# Shaping a helical minibinder against a Nocardia DUF397 protein

The target, a DUF397 domain-containing protein from Nocardia: MITPDSADRRWRKSSYSGSDGGACVEVWIDSDTVRIRDSKFTGESAKQPEIIVPAARWAAFLDRALDITSTIAADLPVFARDDCNNVSIRDACGVVLTYTAAEWAAFTAGIRGGEFTSAAA

The starting minibinder, 81 residues long: HHHHQLAGLSQAELEQELNRLLQEGLRELKREKKKQKKKGGKKAAKKAKRKIIESHLQKLKDMGFPENYIPQVAFILRVNQ

This is the structural model for those sequences.
């Protein structure tokens, strides 16, 4: 169970990400939902896209992030990798987040290190 | 039009059939990509890929998959271009 201290502290990123804060997967784990966003977004913060995953499905999301397949499962975003190894995720509402191979590798390294375990898991 | 019944499938069986068809679409796009690499035409390659994608999406619609799957399949097929 994660209680936000402030807006900045609610979002976490992998310890394998660069410290400049410019290019990473950011995750906010809550009791009912997990929010995902892209730290490289440069528009108005109120318009920053988020993908929301039910907390009960977060473990399945993390498994898919570690071994991306082009498969569809209900209540999970879909994953796709392009020919440059960028990874895109799309939710049922049509929100898309796209990450470079380096950003995704830092995220998956964090997953393997246990950094994104849901408190409700 | 296929006579296969989607209405009797569990959610898991429906997803399994959807994913089988998705993999067929990805394989067809991969074959088309190899074919167009040999030919070299950019506009023809883009048109051929679009036709394959639209054909697969229409096939899913004709089979009666829930409409909410169509954008997800389209996304996967288009990103893998």
């Amino acid at each position: 169970m994660i209680t936000p201290d402030s807006a900045d502290r609610r979002w976490r990123k992998s310890s394998y990400s660069g410290s400049d804060g410019g290019a990473c997967v950011e995750v906010w784990i809550d009791s009912d939902t997990v929010r995902i966003r892209d730290s490289k977004f440069t528009g108005e913060s109120a318009k920053q896209p988020e993908i929301i995953v039910p907390a009960a499905r977060w473990a399945a999301f993390l498994d898919r992030a570690l071994d991306i397949t082009s498969t569809i499962a209900a209540d999970l975003p879909v994953f796709a990798r392009d020919d440059c190894n960028n990874v895109s995720i799309r939710d049922a509402c049509g929100v898309v987040l796209t990450y470079t191979a380096a950003e995704w590798a830092a995220f998956t390294a964090g997953i393997r290190g246990g950094e994104f375990t849901s408190a409700a898991a | 039009h296929h006579h296969h019944q989607l209405a009797g499938l569990s959610q898991a069986e429906l997803e399994q059939e959807l994913n089988r068809l998705l993999q067929e679409g990805l394989r067809e796009l991969k074959r088309e990509k190899k074919k167009q690499k040999k030919k070299g035409g950019k506009k023809a390659a883009k048109k051929a890929k679009r036709k394959i994608i639209e054909s697969h999406l229409q096939k899913l619609k004709d089979m009666g998959f829930p409409e909410n799957y169509i954008p997800q399949v389209a996304f996967i097929l288009r990103v893998n271009q």

The site has two parts. A target loop running from Ser70 to Ala74 offers the hydrophobic side chain of Ile72 and backbone groups that can form hydrogen bonds. Beside it, the target's strands present Val78, Ala80, Ser88 and Val96, with charged Asp82, Asp83 and Arg90 nearby. The binder's first helix mainly meets the loop, while its third helix spans both loop and strands.

All structures and binding effects here are computed predictions that experiments would have to confirm. Each variant is built on the current lead, the best design so far, and compared with it. Mutations always refer to the binder.

## The loop around target Ile72

The first variant, E15K with V73A, is inferior to the starting design by the score. In the first helix, Glu15 rests against target Ala73 and hydrogen-bonds to the backbone of Ala74, whereas lysine only grazes the loop. In the third helix, shortening Val73 to alanine gives up most of its contact with target Ile72. Either loss could matter.

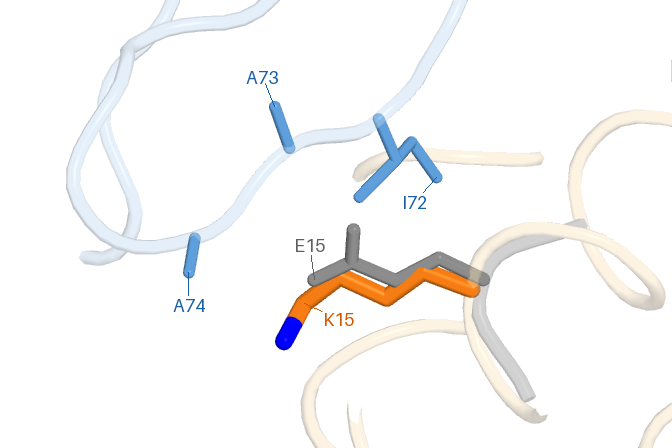
E15K beside target Ile72, Ala73 and Ala74, with the old side chain in gray, the new one in orange and target residues in blue. Throughout, dashed lines are the polar contacts of just the one model drawn; the text counts only contacts that most of the models share.

Pairing L22F with Q72R gives a far inferior score. The binder's Leu22 normally touches target Ile72, and its Gln72 lies against target Val78. Both replacements are bulkier, so crowding is conceivable, but the variant has no reliably predicted placement in which to check that.

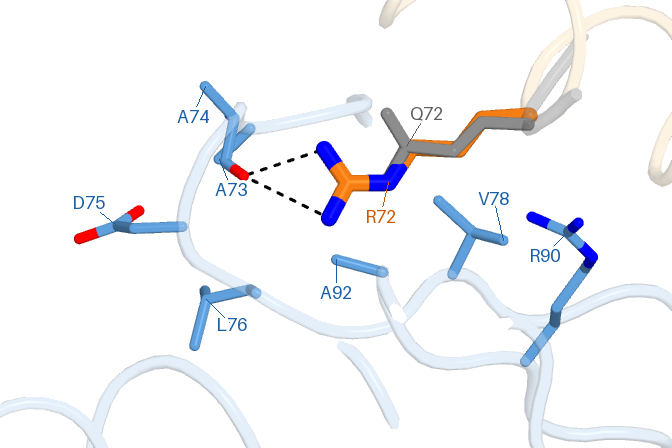
Q72R with nearby target residues, including Ala73, Val78 and Arg90.

Q11N, L18F and L22I, all in the first helix, together prove inferior by the score. Residue 11 loses a faint contact with target Ala74. Both leucines had pressed against target Ile72, but Phe18 finds no stable partner and Ile22 meets target Ser70 instead. The binder's Ile76 also lets go of Ile72, suggesting that this hydrophobic side chain is left less well covered.

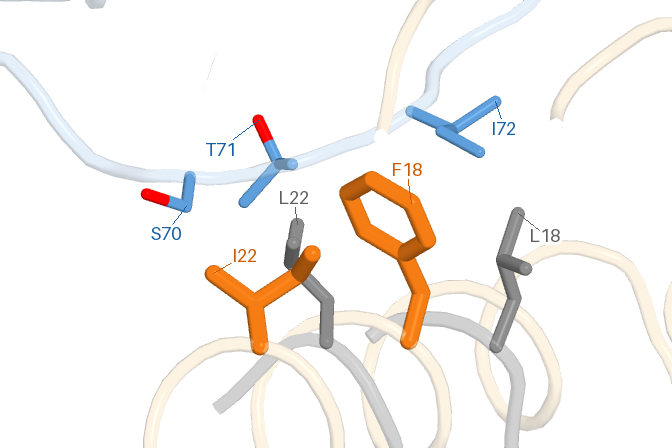
L22I and L18F beside target Ser70, Thr71 and Ile72.

The combination of L22S and N80S is superior by the score and becomes the current lead. Ser22 only brushes target Ile72, and Ser80, in the binder's tail, remains as loosely engaged as the asparagine was. The binder's Asn19, however, gains packing against target Ser70 and Ile72 and a hydrogen bond to the Thr71 backbone. That rearrangement may outweigh losses such as the bond from binder Gln23 to target Ser70, though neither mutation can be credited alone.

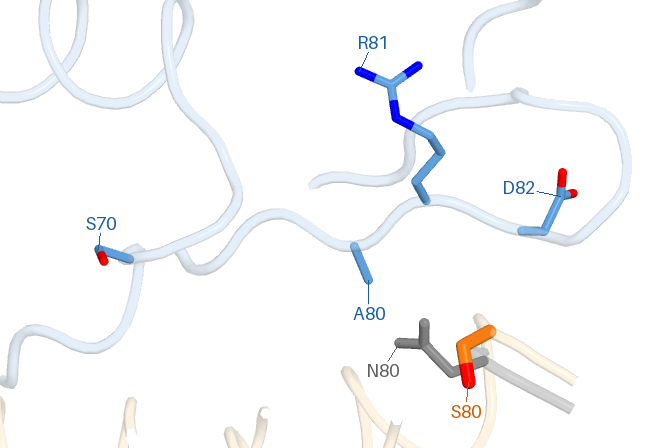
N80S near target Ser70, Ala80, Arg81 and Asp82.

## Where the loop meets the strands

With Y69L and I76F in the third helix, the score is essentially unchanged, and the current lead stays. Leu69 keeps the tyrosine's contact with target Ala74 but not with Ile72. Phe76 skims several residues where isoleucine sat firmly on target Ile72 and Val78. New hydrogen bonds from binder Gln72 to target Arg90 may offset the looser packing.

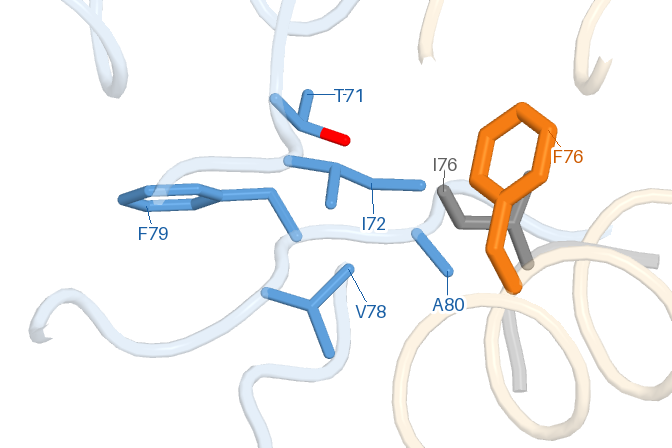
I76F among target Thr71, Ile72, Val78, Phe79 and Ala80.

P71Y plus Q72F also scores about level and is not kept. Tyr71, like the proline, hardly reaches target Arg90. Phe72 spreads across target Ile72, Val78 and Arg90 through Ala92, but cannot make glutamine's hydrogen bond to the Ala73 backbone. The salt bridge from binder Lys33 to target Asp83 also disappears, so added packing and lost polar contacts may cancel.

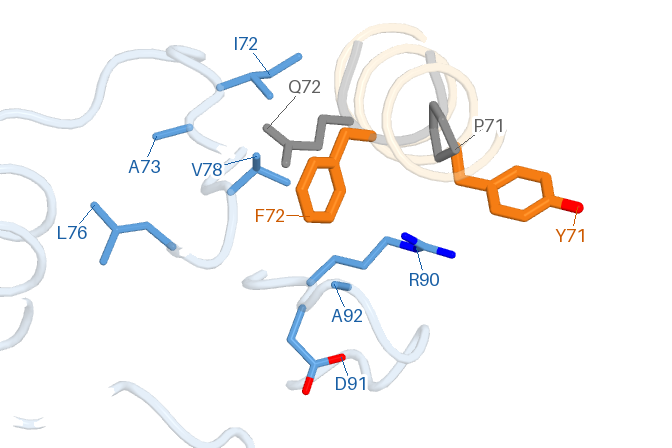
Q72F and P71Y with target residues including Ile72, Val78 and Arg90.

A variant carrying L18A and F75D is far inferior by the score. In the current lead, Leu18 touches target Ile72, while Phe75 in the third helix covers target Val78, Ala80, Ser88, Ile89, Arg90 and Val96. No dependable model of the new complex emerges. A plausible cause is lost hydrophobic surface at both parts of the site, along with the cost of putting a charge where the ring was.

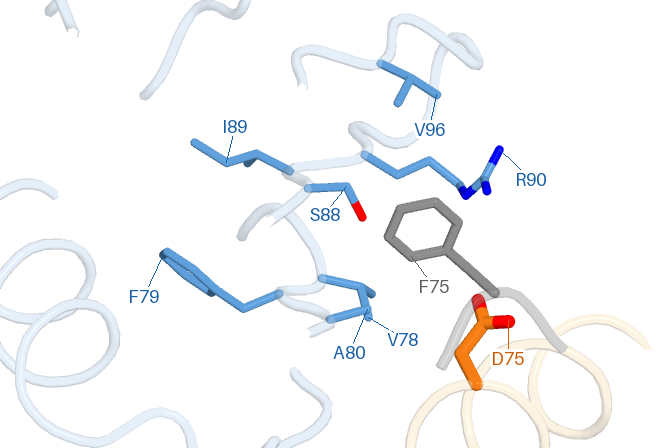
F75D at the target strands, including Val78, Ser88, Arg90 and Val96.

By the score, E15D with L18W is inferior. Asp15 preserves the hydrogen bond to target Ala74 but loses glutamate's contact with Ile72. Trp18 extends beyond leucine's footprint to target Ala73 and Ala74. Meanwhile, binder Asn19 loses its bond to target Thr71, and binder Tyr69 leaves Ile72. The large ring may gain its contacts at its neighbors' expense.

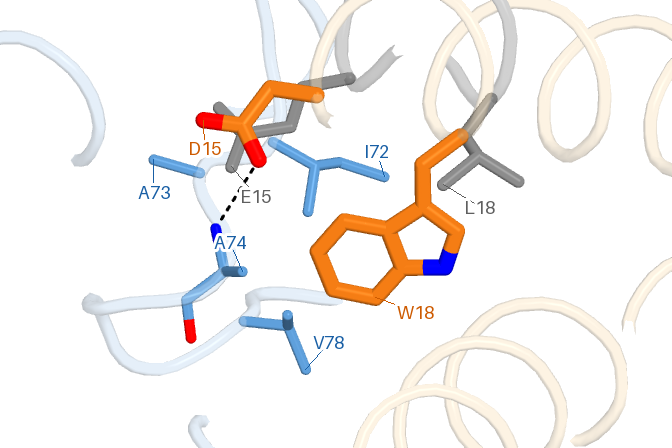
E15D and L18W beside target Ile72, Ala73, Ala74 and Val78.

## The strand face around target Ser88

Combining F75Y, V79I and S80A yields an inferior score. Tyr75 adds a hydrogen bond to target Ser88 but gives up phenylalanine's packing against Ile89 and Val96. Ile79 retains valine's contact with target Ala80 and loses Asp82, while binder residue 80 stays peripheral. The new polar bond apparently does not repay the lost packing.

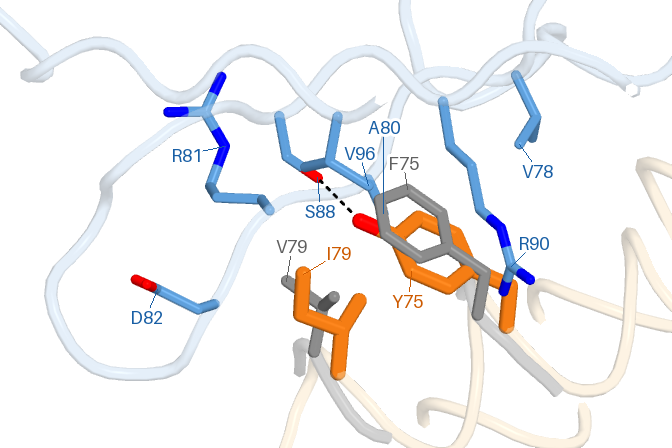
F75Y and V79I with target residues including Ala80, Asp82, Ser88 and Val96.

When F75Y is paired with Q81D, the result is far inferior by the score. The binder's terminal Gln81 lightly touches target Asp83, so an aspartate there could be repelled, adding to any disturbance from the hydroxyl on the ring at 75. The predicted placement is too uncertain to support either idea.

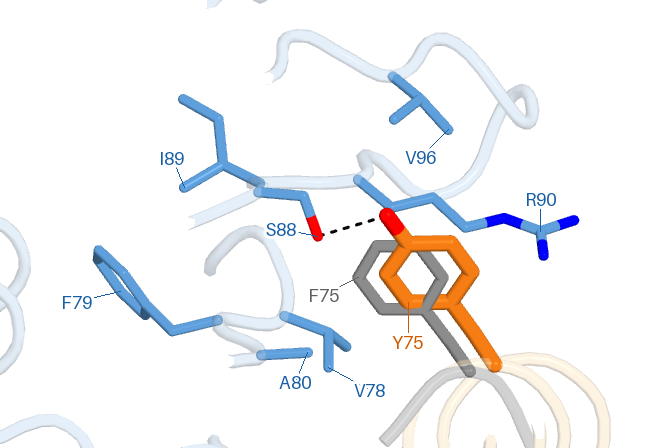
F75Y facing target strand residues including Val78, Ile89, Arg90 and Val96.

## Between target Ile72 and Arg90

L18V with P71E is superior by the score, and both mutations join the current lead. The smaller valine still rests on target Ile72, which binder Gln72 now reaches too. Pro71 had only grazed target Arg90, and Glu71 has no lasting target contact in this model. The contacts explain little here, although replacing proline may favor a more regular third helix.

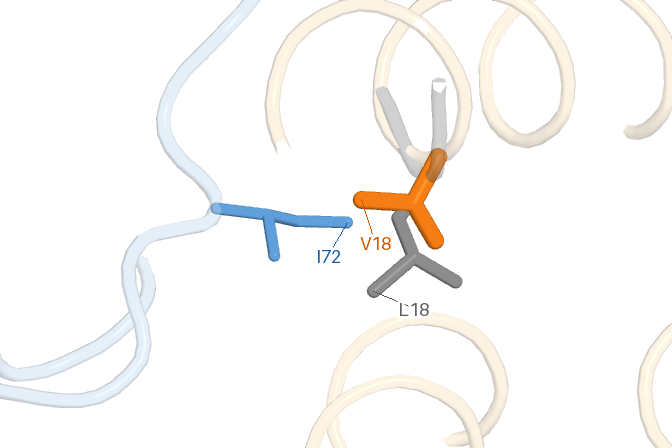
L18V next to target Ile72.

The triple mutation E15M, V18I and I76G comes out far inferior by the score. Glycine removes the side chain that bridged target Ile72 and Val78, and the binder shifts position. Met15 meets target Asp75 in place of glutamate's contact with Ala73 and salt bridge to Arg64, while residue 18 moves from target Ile72 to Ala74. Binder Asn19 also changes hydrogen-bond partners, as though the first helix has slid along the loop.

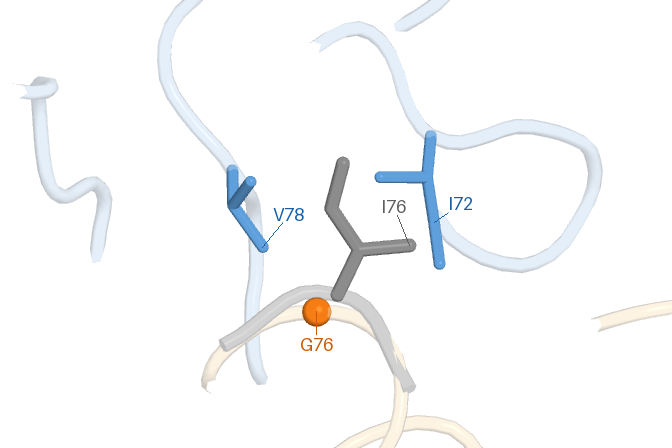
I76G near target Ile72 and Val78, with the old binder overlaid on the new pose.

For S22L with F75D, the score is far inferior. Restoring Leu22 recovers packing against target Ile72. Asp75 forms a salt bridge with target Arg90 but abandons the rest of the surface that phenylalanine covered. One charge pair seems a poor substitute for that broad contact, though the reversal at 22 may contribute.

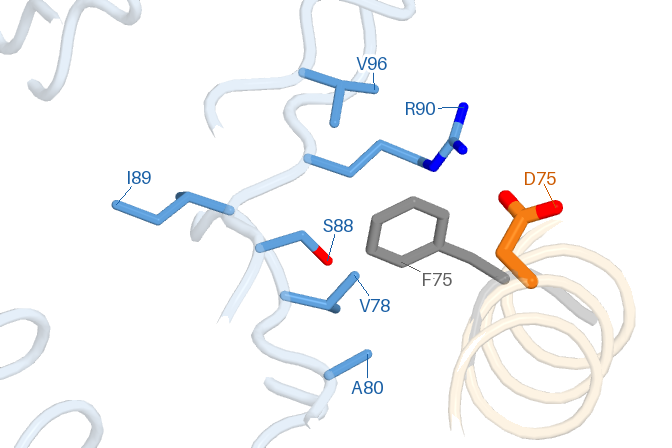
F75D with target Val78, Ala80, Ser88, Ile89, Arg90 and Val96.

## The target's Val96 patch and loop backbone

Q23R, S55R and V79Y together are superior by the score, and all three carry forward. Arg23 drops glutamine's hydrogen bond to the target Thr69 backbone, and neither it nor Arg55, in the second helix, holds a steady contact. Tyr79 trades valine's partners, target Ala80 and Asp82, for Ser88 and Val96. Binder Glu71 now forms a salt bridge with target Arg90, and binder Phe75 adds target Phe79. Fuller coverage of the strands is a likely explanation, but the arginines could help indirectly.

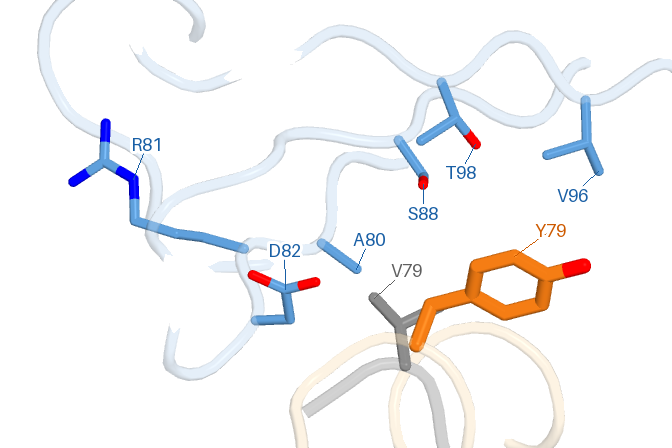
V79Y with target residues including Ala80, Asp82, Ser88 and Val96.

Introducing E15Q, Y79M and S80N makes the design far inferior by the score. Gln15 keeps the hydrogen bond to target Ala74, and Asn80 remains marginal. Met79 touches target Ala80 and Ser88 but misses Val96, and binder Phe75 loses target Phe79. Weaker strand packing may contribute, although these modest changes do not fully explain so large a drop.

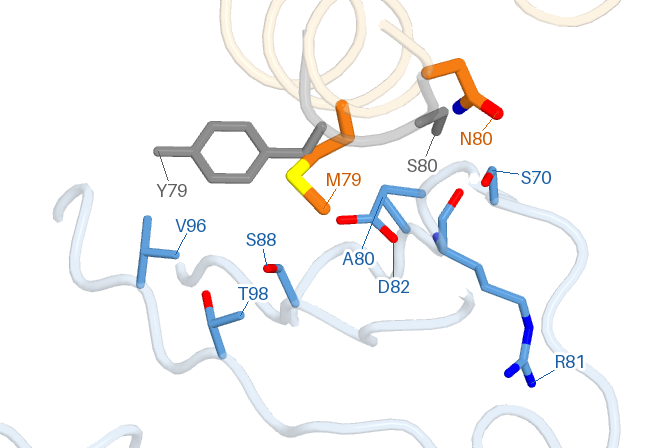
Y79M and S80N near target residues including Ala80, Arg81, Ser88 and Val96.

E15D with N19G is far inferior to the current lead by the score. Asp15 maintains the bond to target Ala74, but Gly19 loses asparagine's packing on target Thr71 and Ile72 and its hydrogen bond to the Ile72 backbone. Glycine may also loosen the helix. Farther away, the binder's Glu71 salt bridge and some Phe75 contacts disappear.

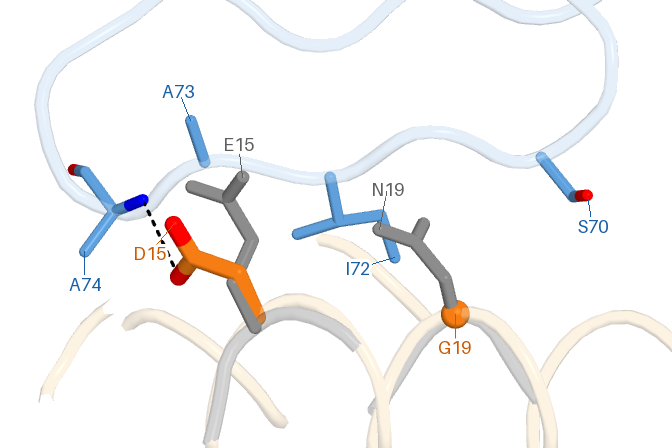
E15D and N19G beside target Ser70, Ile72, Ala73 and Ala74, with the old binder overlaid on the new pose.

## The whole interface

The best design carries L18V, L22S, Q23R, S55R, P71E, V79Y and N80S. It is far superior to the start by the score, and its interface is predicted with confidence.

Its sequence: HHHHQLAGLSQAELEQEVNRLSREGLRELKREKKKQKKKGGKKAAKKAKRKIIERHLQKLKDMGFPENYIEQVAFILRYSQ

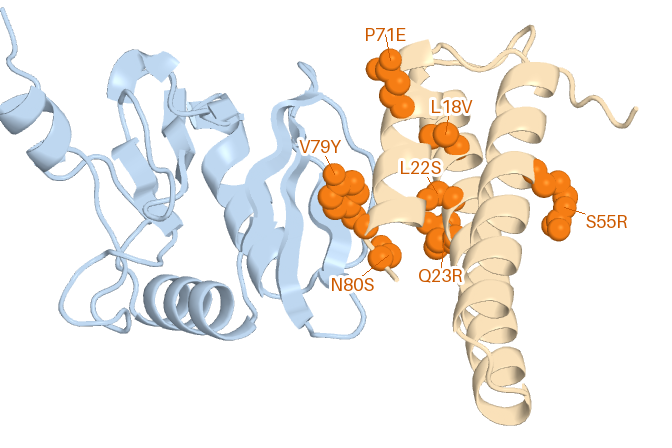
The final complex, with the target in pale blue, the binder in pale orange and side chains that differ from the start as orange spheres.

At the loop, the predictions favor surrounding target Ile72 with the binder's Val18, Tyr69, Gln72 and Ile76, while polar Glu15 and Asn19 hydrogen-bond to the target backbone. A small serine suffices at binder position 22. On the strands, they favor aromatic packing from the binder's Phe75 and Tyr79, flanked by salt bridges from Glu71 to target Arg90 and from Lys33 to target Asp83.

Because the mutations come in groups, the warnings apply less certainly to any single position. The predictions disfavor large rings at binder position 18, glycine at 19 or 76, and aspartate or tyrosine at 75. Overall, they favor compact packing around Ile72, hydrogen bonds along the loop and a nonpolar ring at the center of the strand face.